# Designing an antibody against an Acidimicrobiaceae aminotransferase domain

The target is an aminotransferase class I/class II domain-containing protein from an Acidimicrobiaceae bacterium, possibly just one domain of it.

Target sequence: MAVHGTRAYADAVERTLEVTRAGQAMIEAAPYLDLVMPATLSVLAFRREGWHQADYDVWSQKLLVDGTGLVLPTAIDGEPALRLCIVNPRTNEEDLKIIIDRLA

The site spans a helix and the following loop and strand (Arg21 to Val36), a second helix (Glu93 to Asp101), and the stretch from Arg47 to Gly50. The binder is an antibody Fv.

Starting design: VH: QVQLQQPGAELVRPGASVKLSCKASGYDFTYYSINWFKQRPDQGLEWIGRILPKFDWDHYNQKFKDKAILTVDRSSSTAYMQLSSLTSEDSAVYYCTRDNGPYRSGRAFKYWGQGTSVTVSS VL: DVVMTQTPLSLPVSLGDQASISCRSSQTLLYSYGNSYLHWYLQKPGQSPKLLIYKVSNRASGVPDRFSGSGSGTDFTLKISRVEAEDLGVYFCSQAFNGLVTFGGGTKLEIK

Backbone model:
Amino acid sequence: MAVHGTRAYADAVERTLEVTRAGQAMIEAAPYLDLVMPATLSVLAFRREGWHQADYDVWSQKLLVDGTGLVLPTAIDGEPALRLCIVNPRTNEEDLKIIIDRLA
Amino acid sequence: QVQLQQPGAELVRPGASVKLSCKASGYDFTYYSINWFKQRPDQGLEWIGRILPKFDWDHYNQKFKDKAILTVDRSSSTAYMQLSSLTSEDSAVYYCTRDNGPYRSGRAFKYWGQGTSVTVSS
Amino acid sequence: DVVMTQTPLSLPVSLGDQASISCRSSQTLLYSYGNSYLHWYLQKPGQSPKLLIYKVSNRASGVPDRFSGSGSGTDFTLKISRVEAEDLGVYFCSQAFNGLVTFGGGTKLEIK
Repeated sequence: MAVHGTRAYADAVERTLEVTRAGQAMIEAAPYLDLVMPATLSVLAFRREGWHQADYDVWSQKLLVDGTGLVLPTAIDGEPALRLCIVNPRTNEEDLKIIIDRLA
Repeated sequence: QVQLQQPGAELVRPGASVKLSCKASGYDFTYYSINWFKQRPDQGLEWIGRILPKFDWDHYNQKFKDKAILTVDRSSSTAYMQLSSLTSEDSAVYYCTRDNGPYRSGRAFKYWGQGTSVTVSS
Repeated sequence: DVVMTQTPLSLPVSLGDQASISCRSSQTLLYSYGNSYLHWYLQKPGQSPKLLIYKVSNRASGVPDRFSGSGSGTDFTLKISRVEAEDLGVYFCSQAFNGLVTFGGGTKLEIK
């Protein structure tokens, strides 16, 4: 019983970490994004060059309204940023690519 | 022990194409971008473009968009740059670099190949 | 497009001298969050460039503390407090605003 649950949990965590690593690589490669900190757990924190708070708010609302996803603005060291948490183990690298392309 | 291995020299004729290689070792090739640079004698370095092997996601300096094509072979951990319609202006040393995006590096390039000297002559 | 201008083009020194190399950008490199992706490289004859300083003032691993970087906005400086023979070569600055990388034209540090 516990062994089956432990393996399923470990597989889900491992997959989430793999997707996060791919997301970090995409953010590093994107010419319009800057990674704020190394990826930790399943969290990607990054900024869009040239954007202010209102830009993040409008983009995030549009992403939600058209059904692409939920990515919420946050603050890091008192400055606006985006924080993408990969909490759904079904989220894949292609899902992240779509989101990152929408930030172009 | 990250290494990027490039051939030392290529001699090509005007109007031809050449495909330069950059064999990577010592790290997981698919998760780090490879950047390419051109250096002519007595001139600075010019950034040509980059490719992220995981997704074949390439991006080019507009100056080189019609000159260079970046590809990868993930099975051999090798990046390629094809240069087309070669002229004397393309004679240069070409470097590949590994993109290293630790949070504090800000797109600084720590790992460089040895460079390939391309000579375009008739 | 960001043009990087280095001065001087050639800097003759004696061993033990202090050296100072300037790099100026055609537009401010002060991004909205205080970051400047301004880096310094040394290229010795027949070798690839080697990263010395990243993000204005951070020394890369293994770089001696006689190297220091400073500046902000459009004006940046690399200083060598006491030049040693291994420091000779061509120094380049670079910037990576919006992921587009440009380099300065280089400064040759050579023996007088």

Heavy- and light-chain residues carry the prefixes H: and L:, numbered sequentially along each chain; unprefixed residues belong to the target. All structures and binding effects here are computed, not measured. Each round modifies the best design so far and is compared with it.

## The first loop of each chain

Q: Would you keep or drop L:tyrosine 31 to phenylalanine?

A: Either way; predicted binding hardly shifts. This CDR-L1 tyrosine only grazes Glu49, and phenylalanine makes no lasting contact, so the hydroxyl seems dispensable. The starting design stays.

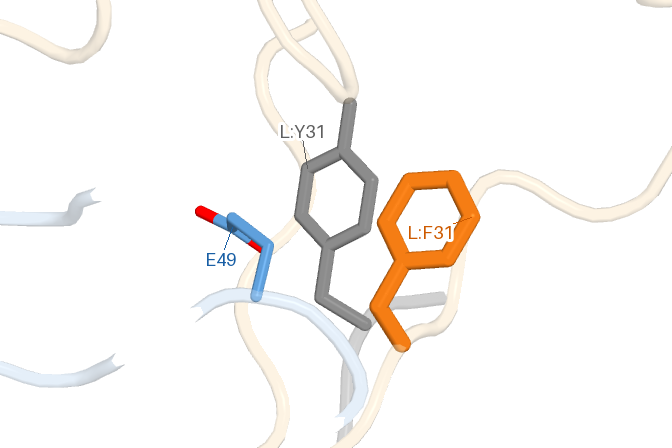
L:Tyr31 to phenylalanine beside Glu49, with the old side chain gray, the new one orange and the target blue. Here and below, any dashes link polar atoms that lie close in one sampled model; some don't hold up in repeat predictions, and the text doesn't count them.

Q: Is H:tyrosine 31 to phenylalanine worth adopting?

A: Not especially; modelled binding barely changes, and it is set aside. Both rings in CDR-H1 rest against Arg21, Ala22 and Ala25, suggesting that the ring does the work. Elsewhere, H:Arg107 gains a salt bridge to Glu49, while H:Asp99 comes near the like-charged Glu28.

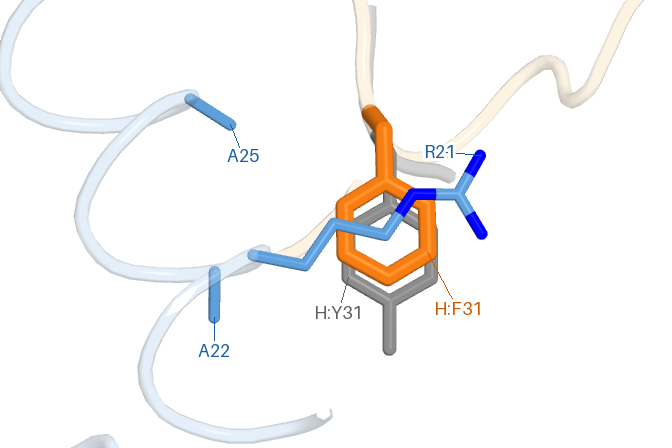
H:Tyr31 to phenylalanine, with Arg21, Ala22 and Ala25.

Q: Judge H:aspartate 28 to tyrosine: does binding drop?

A: Yes, predicted binding drops sharply. The CDR-H1 aspartate packs against Arg21 and forms a salt bridge with it. The tyrosine variant has no reliable pose, plausibly because a neutral ring cannot supply that charge pairing.

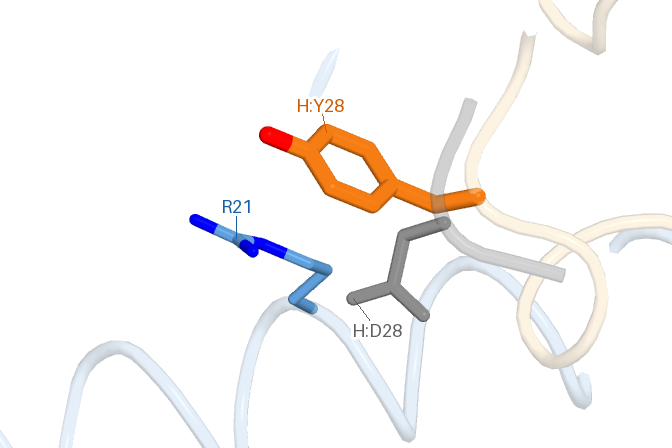
H:Asp28 to tyrosine, with Arg21.

## Around Glu28, Glu49 and the helix face

Q: Is H:glycine 101 to histidine a stronger binder, a weaker one, or no different?

A: Weaker, by prediction. This CDR-H3 glycine just brushes Glu28, and with histidine the complex cannot be placed confidently. So faint a contact explains little; the loop may need glycine's small size or flexibility.

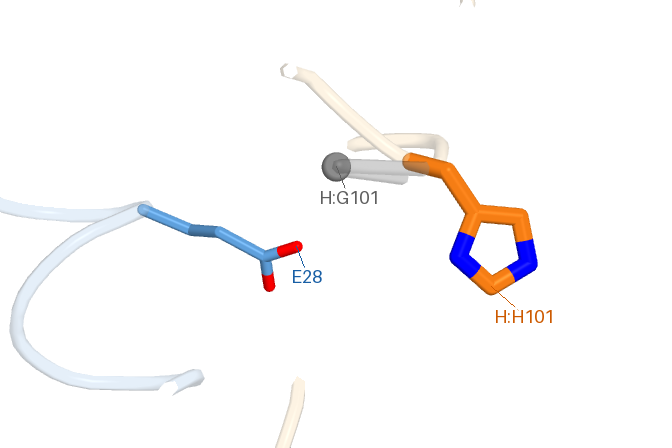
H:Gly101 to histidine, with Glu28.

Q: Is L:serine 32 to aspartate bad news for binding?

A: No, the predicted news is neutral. The CDR-L1 serine skims Glu79, whereas aspartate hydrogen-bonds to the Gly50 backbone. Placing a negative charge near acidic residues may offset that gain. Serine stays.

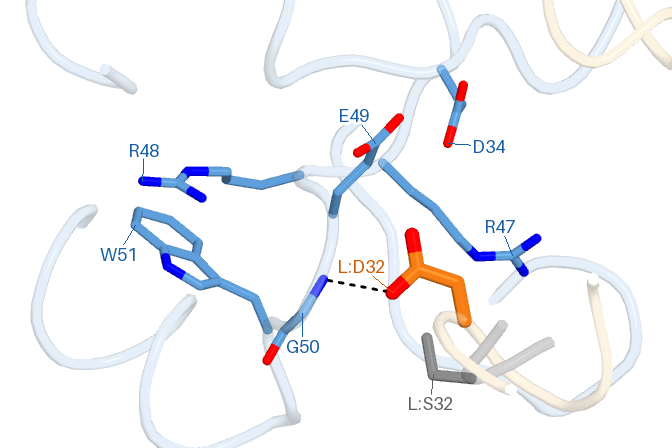
L:Ser32 to aspartate, with Asp34 and Arg47 through Trp51.

Q: Would you keep H:tyrosine 31 to glycine together with L:glycine 99 to alanine?

A: Drop the pair; predicted binding suffers badly, and no dependable pose emerges. Glycine removes the ring that covers Arg21, Ala22 and Ala25. Alanine might disturb the backbone hydrogen bond between L:Gly99, in CDR-L3, and Pro31. Either or both could be responsible.

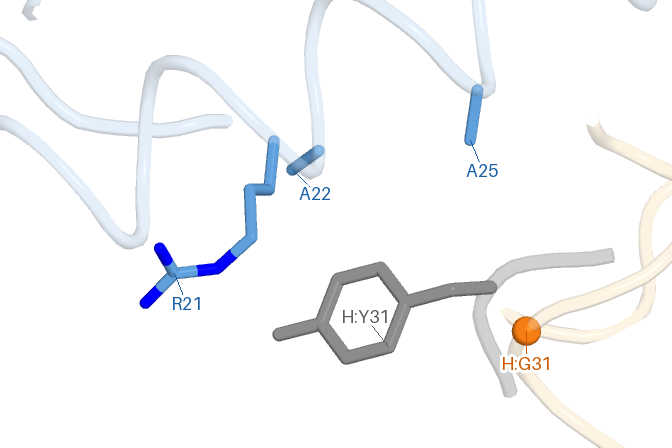
H:Tyr31 to glycine, with Arg21, Ala22 and Ala25.

## The light chain near Asp34

Q: Are L:tyrosine 33 to asparagine and L:tyrosine 37 to arginine worth adopting together?

A: Not especially; computed binding is about the same. In CDR-L1, L:Tyr33 lies against Arg47, Glu79 and Pro80 and hydrogen-bonds to the Trp51 backbone, while asparagine finds no steady partner. At L:37, arginine still packs on Asp34 but trades a hydrogen bond for a salt bridge. A loss and a gain may cancel. Neither replacement is carried forward.

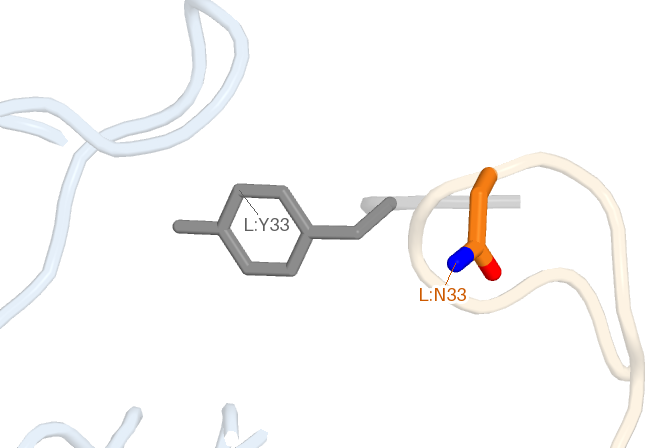
L:Tyr33 to asparagine, with the old binder overlaid on the new pose and no target residue near enough to draw.

## The heavy chain around Ala29 and Ala30

Q: Judge H:serine 33 to phenylalanine: does binding drop?

A: Yes, steeply in the prediction. The CDR-H1 serine lightly touches Ala29, and the phenylalanine variant has no trustworthy pose. There may be no room for a ring here.

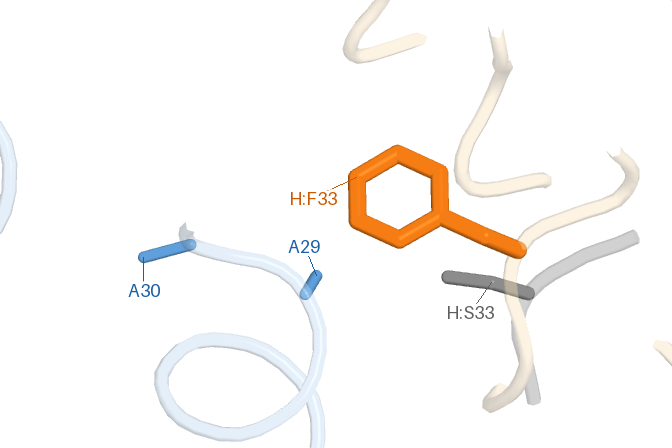
H:Ser33 to phenylalanine, with Ala29 and Ala30.

Q: Does H:tryptophan 57 to tyrosine count as stronger, weaker or unchanged?

A: Essentially unchanged in the model, so tryptophan stays. In CDR-H2 it spans both helices, contacting Met26, Ala29, Ala30, Lys97 and Ile100. Tyrosine gives up Ala30 and Ile100 but hydrogen-bonds to Asp101, apparently a fair exchange. Meanwhile H:Arg107 gains a salt bridge to Glu49, and L:Tyr33 lets go of Trp51 and Pro80.

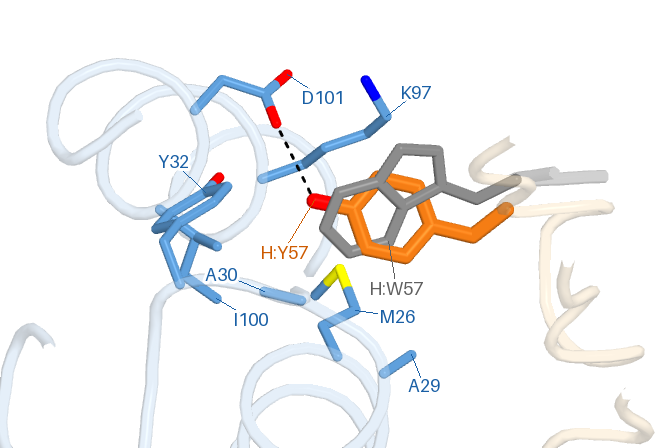
H:Trp57 to tyrosine, with Met26, Ala29, Ala30, Lys97, Ile100 and Asp101.

Q: Does H:serine 33 to isoleucine spell trouble?

A: Yes, predicted binding falls a long way. Serine's light touch on Ala29 gives way to an uncertain pose. With phenylalanine faring similarly, this position seems to reject bulky hydrophobic groups, whether branched or aromatic.

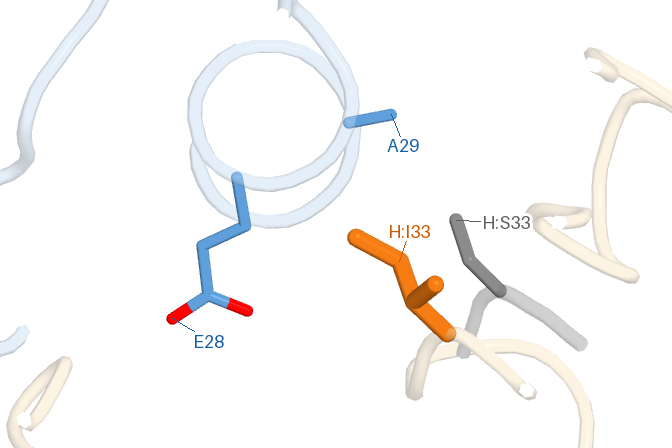
H:Ser33 to isoleucine, with Glu28 and Ala29.

Q: Keep or drop H:arginine 107 to tyrosine?

A: Drop it; modelled binding is far weaker. The CDR-H3 arginine hydrogen-bonds to the Ala30 backbone, and with tyrosine no convincing pose is found. Carbonyls exposed at the end of a helix favor positive hydrogen-bond donors, which may explain the preference.

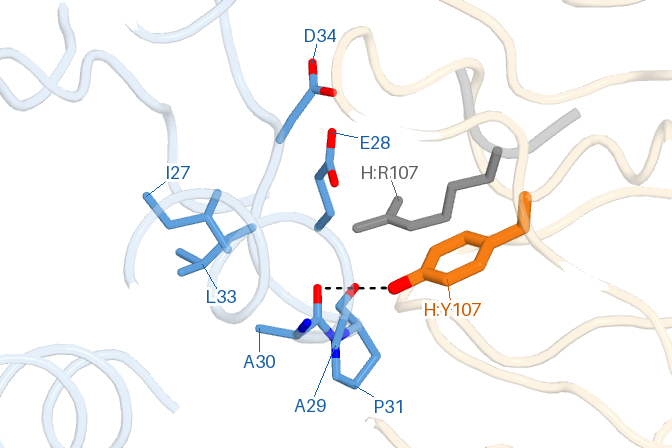
H:Arg107 to tyrosine, with Ile27 through Pro31, Leu33 and Asp34.

Q: Would H:tryptophan 57 to arginine be worth keeping?

A: No, predicted binding declines. Tryptophan covers the largely nonpolar patch from Met26 to Ile100, whereas the arginine variant cannot be positioned reliably. Since tyrosine is tolerated, the patch probably prefers an aromatic ring, and Lys97 may repel a positive charge.

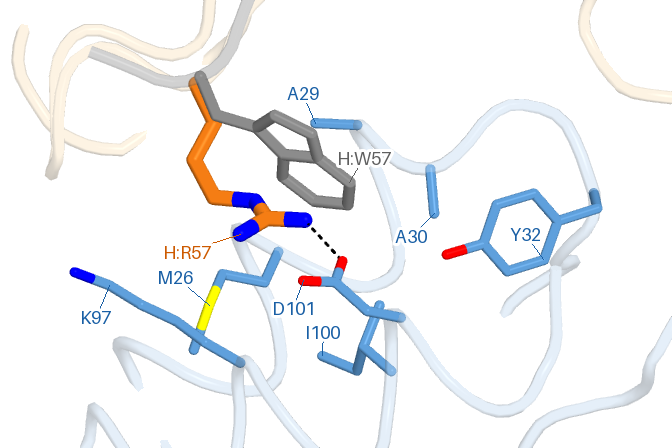
H:Trp57 to arginine, with Met26, Ala29, Ala30, Lys97, Ile100 and Asp101.

## The loop and strand near Asp34, and the adjoining helices

Q: Judge L:tyrosine 31 to asparagine: does binding drop?

A: No, predicted binding climbs, and this becomes the best design so far. Tyrosine grazes Glu49; asparagine grazes both Glu49 and Asp34, which hardly explains the gain. Nearby, however, the L:Ser32 backbone now hydrogen-bonds to Glu49, and L:Tyr33 releases Trp51, Glu79 and Pro80. H:Phe55 also gains packing on Lys97, and H:Pro102 on Glu28. Because phenylalanine was neutral, exchanging the ring for a small polar group may be what lets the loop resettle.

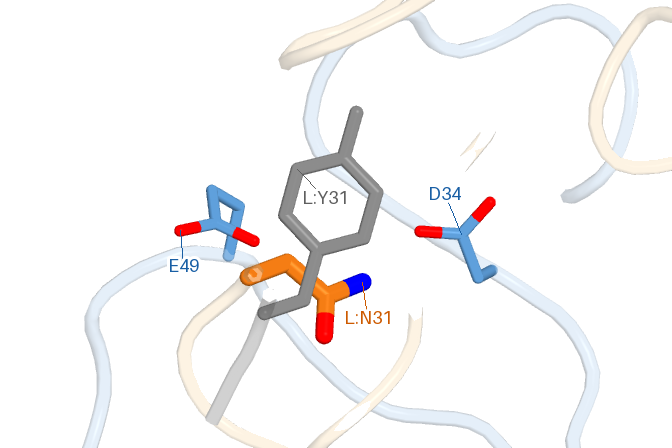
L:Tyr31 to asparagine, with Asp34 and Glu49.

Q: Where do H:lysine 54 to leucine and H:glycine 106 to lysine, made together, belong: stronger, weaker or unchanged?

A: Stronger in the prediction, and both are carried forward. In CDR-H2, leucine trades lysine's salt bridge with Glu93 for nonpolar packing on Ala22 and Met26. In CDR-H3, where glycine had no steady contact, lysine packs on Asp34 and hydrogen-bonds to the backbones of Ile27, Glu28, Ala30 and Leu33, as suits a positive group at a helix end.

Neighbors adjust too: H:Arg50 bonds to the Ala29 backbone, H:Phe55 exchanges Ala22 for Glu94, H:Tyr103 swaps a bond to the Val36 backbone for packing on Leu35, and H:Pro102 leaves Glu28. Neither replacement can be credited alone.

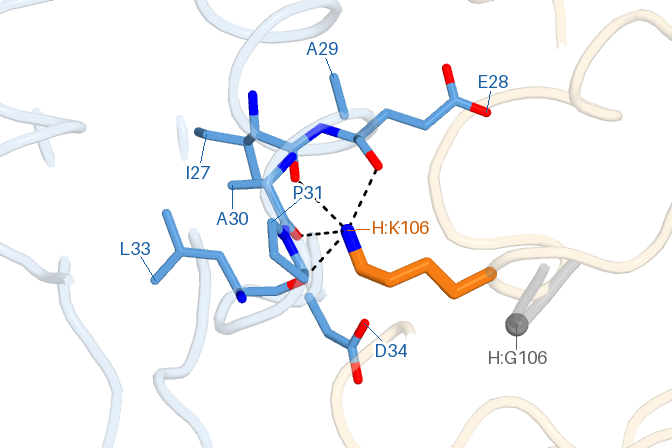
H:Gly106 to lysine, with Ile27 through Pro31, Leu33 and Asp34.

Q: Is L:tyrosine 33 to asparagine, on its own, bad news now?

A: No, good news: predicted binding rises, and it is kept. By now the tyrosine packs on Asp34 and Arg47 and hydrogen-bonds to Asp34. Asparagine keeps those contacts, adds packing on Val36, and bonds to Arg47 and the backbones of Asp34 and Leu35. Its compact amide, both donor and acceptor, seems to suit this strand.

L:Asn31 and L:Asn35 also gain bonds to Asp34, and L:Ser32 shifts its packing from Gly50 to Glu49. H:Arg50 loses its bond to Ala29, and H:Tyr103 leaves Leu35. The same replacement was part of a neutral pair earlier, so context probably matters, whether through the intervening changes or the retained L:Tyr37.

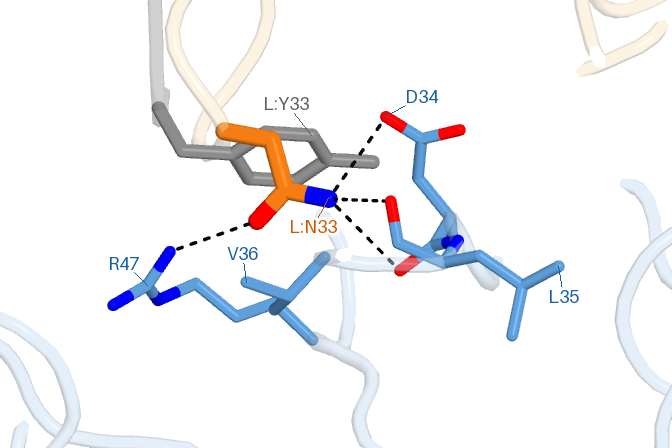
L:Tyr33 to asparagine, with the old binder overlaid on the new pose and Asp34, Leu35, Val36 and Arg47 drawn.

## The complete interface

The best design overall carries L:Asn31, L:Asn33, H:Leu54 and H:Lys106. It has a confidently modelled interface and is predicted to bind far better than the start.

Final design: VH: QVQLQQPGAELVRPGASVKLSCKASGYDFTYYSINWFKQRPDQGLEWIGRILPLFDWDHYNQKFKDKAILTVDRSSSTAYMQLSSLTSEDSAVYYCTRDNGPYRSKRAFKYWGQGTSVTVSS VL: DVVMTQTPLSLPVSLGDQASISCRSSQTLLNSNGNSYLHWYLQKPGQSPKLLIYKVSNRASGVPDRFSGSGSGTDFTLKISRVEAEDLGVYFCSQAFNGLVTFGGGTKLEIK

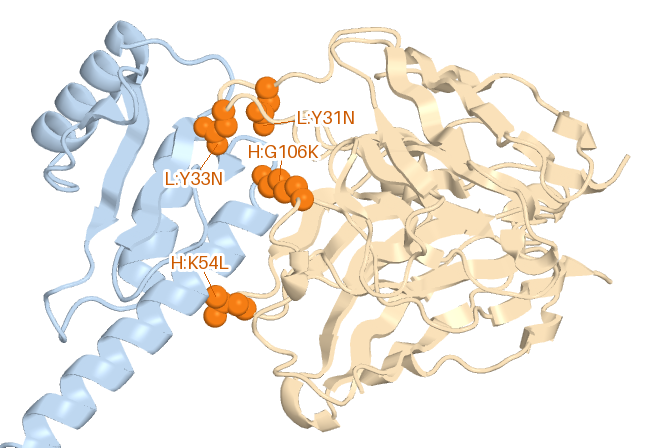
The final complex, with the target pale blue, the binder pale orange and side chains that differ from the start as orange spheres.

Along the helices, the predictions favor a negative charge at H:28 facing Arg21, aromatic rings at H:31 and H:57, and nonpolar packing around Met26 from H:Leu52, H:Leu54 and H:Phe55. At the helix end, they favor positive donors to the target backbone, H:Arg107 and H:Lys106, although H:Lys106 and H:Leu54 were only tested together. Around Asp34, Arg47 and Glu49, they favor small polar residues in CDR-L1, especially asparagine at L:31 and L:33, with L:Tyr37 alongside.

The replacements to avoid, by the same predictions, are bulky hydrophobic groups at H:33, histidine at H:101, arginine at H:57, tyrosine in place of the charges at H:28 or H:107, and glycine at H:31 combined with alanine at L:99.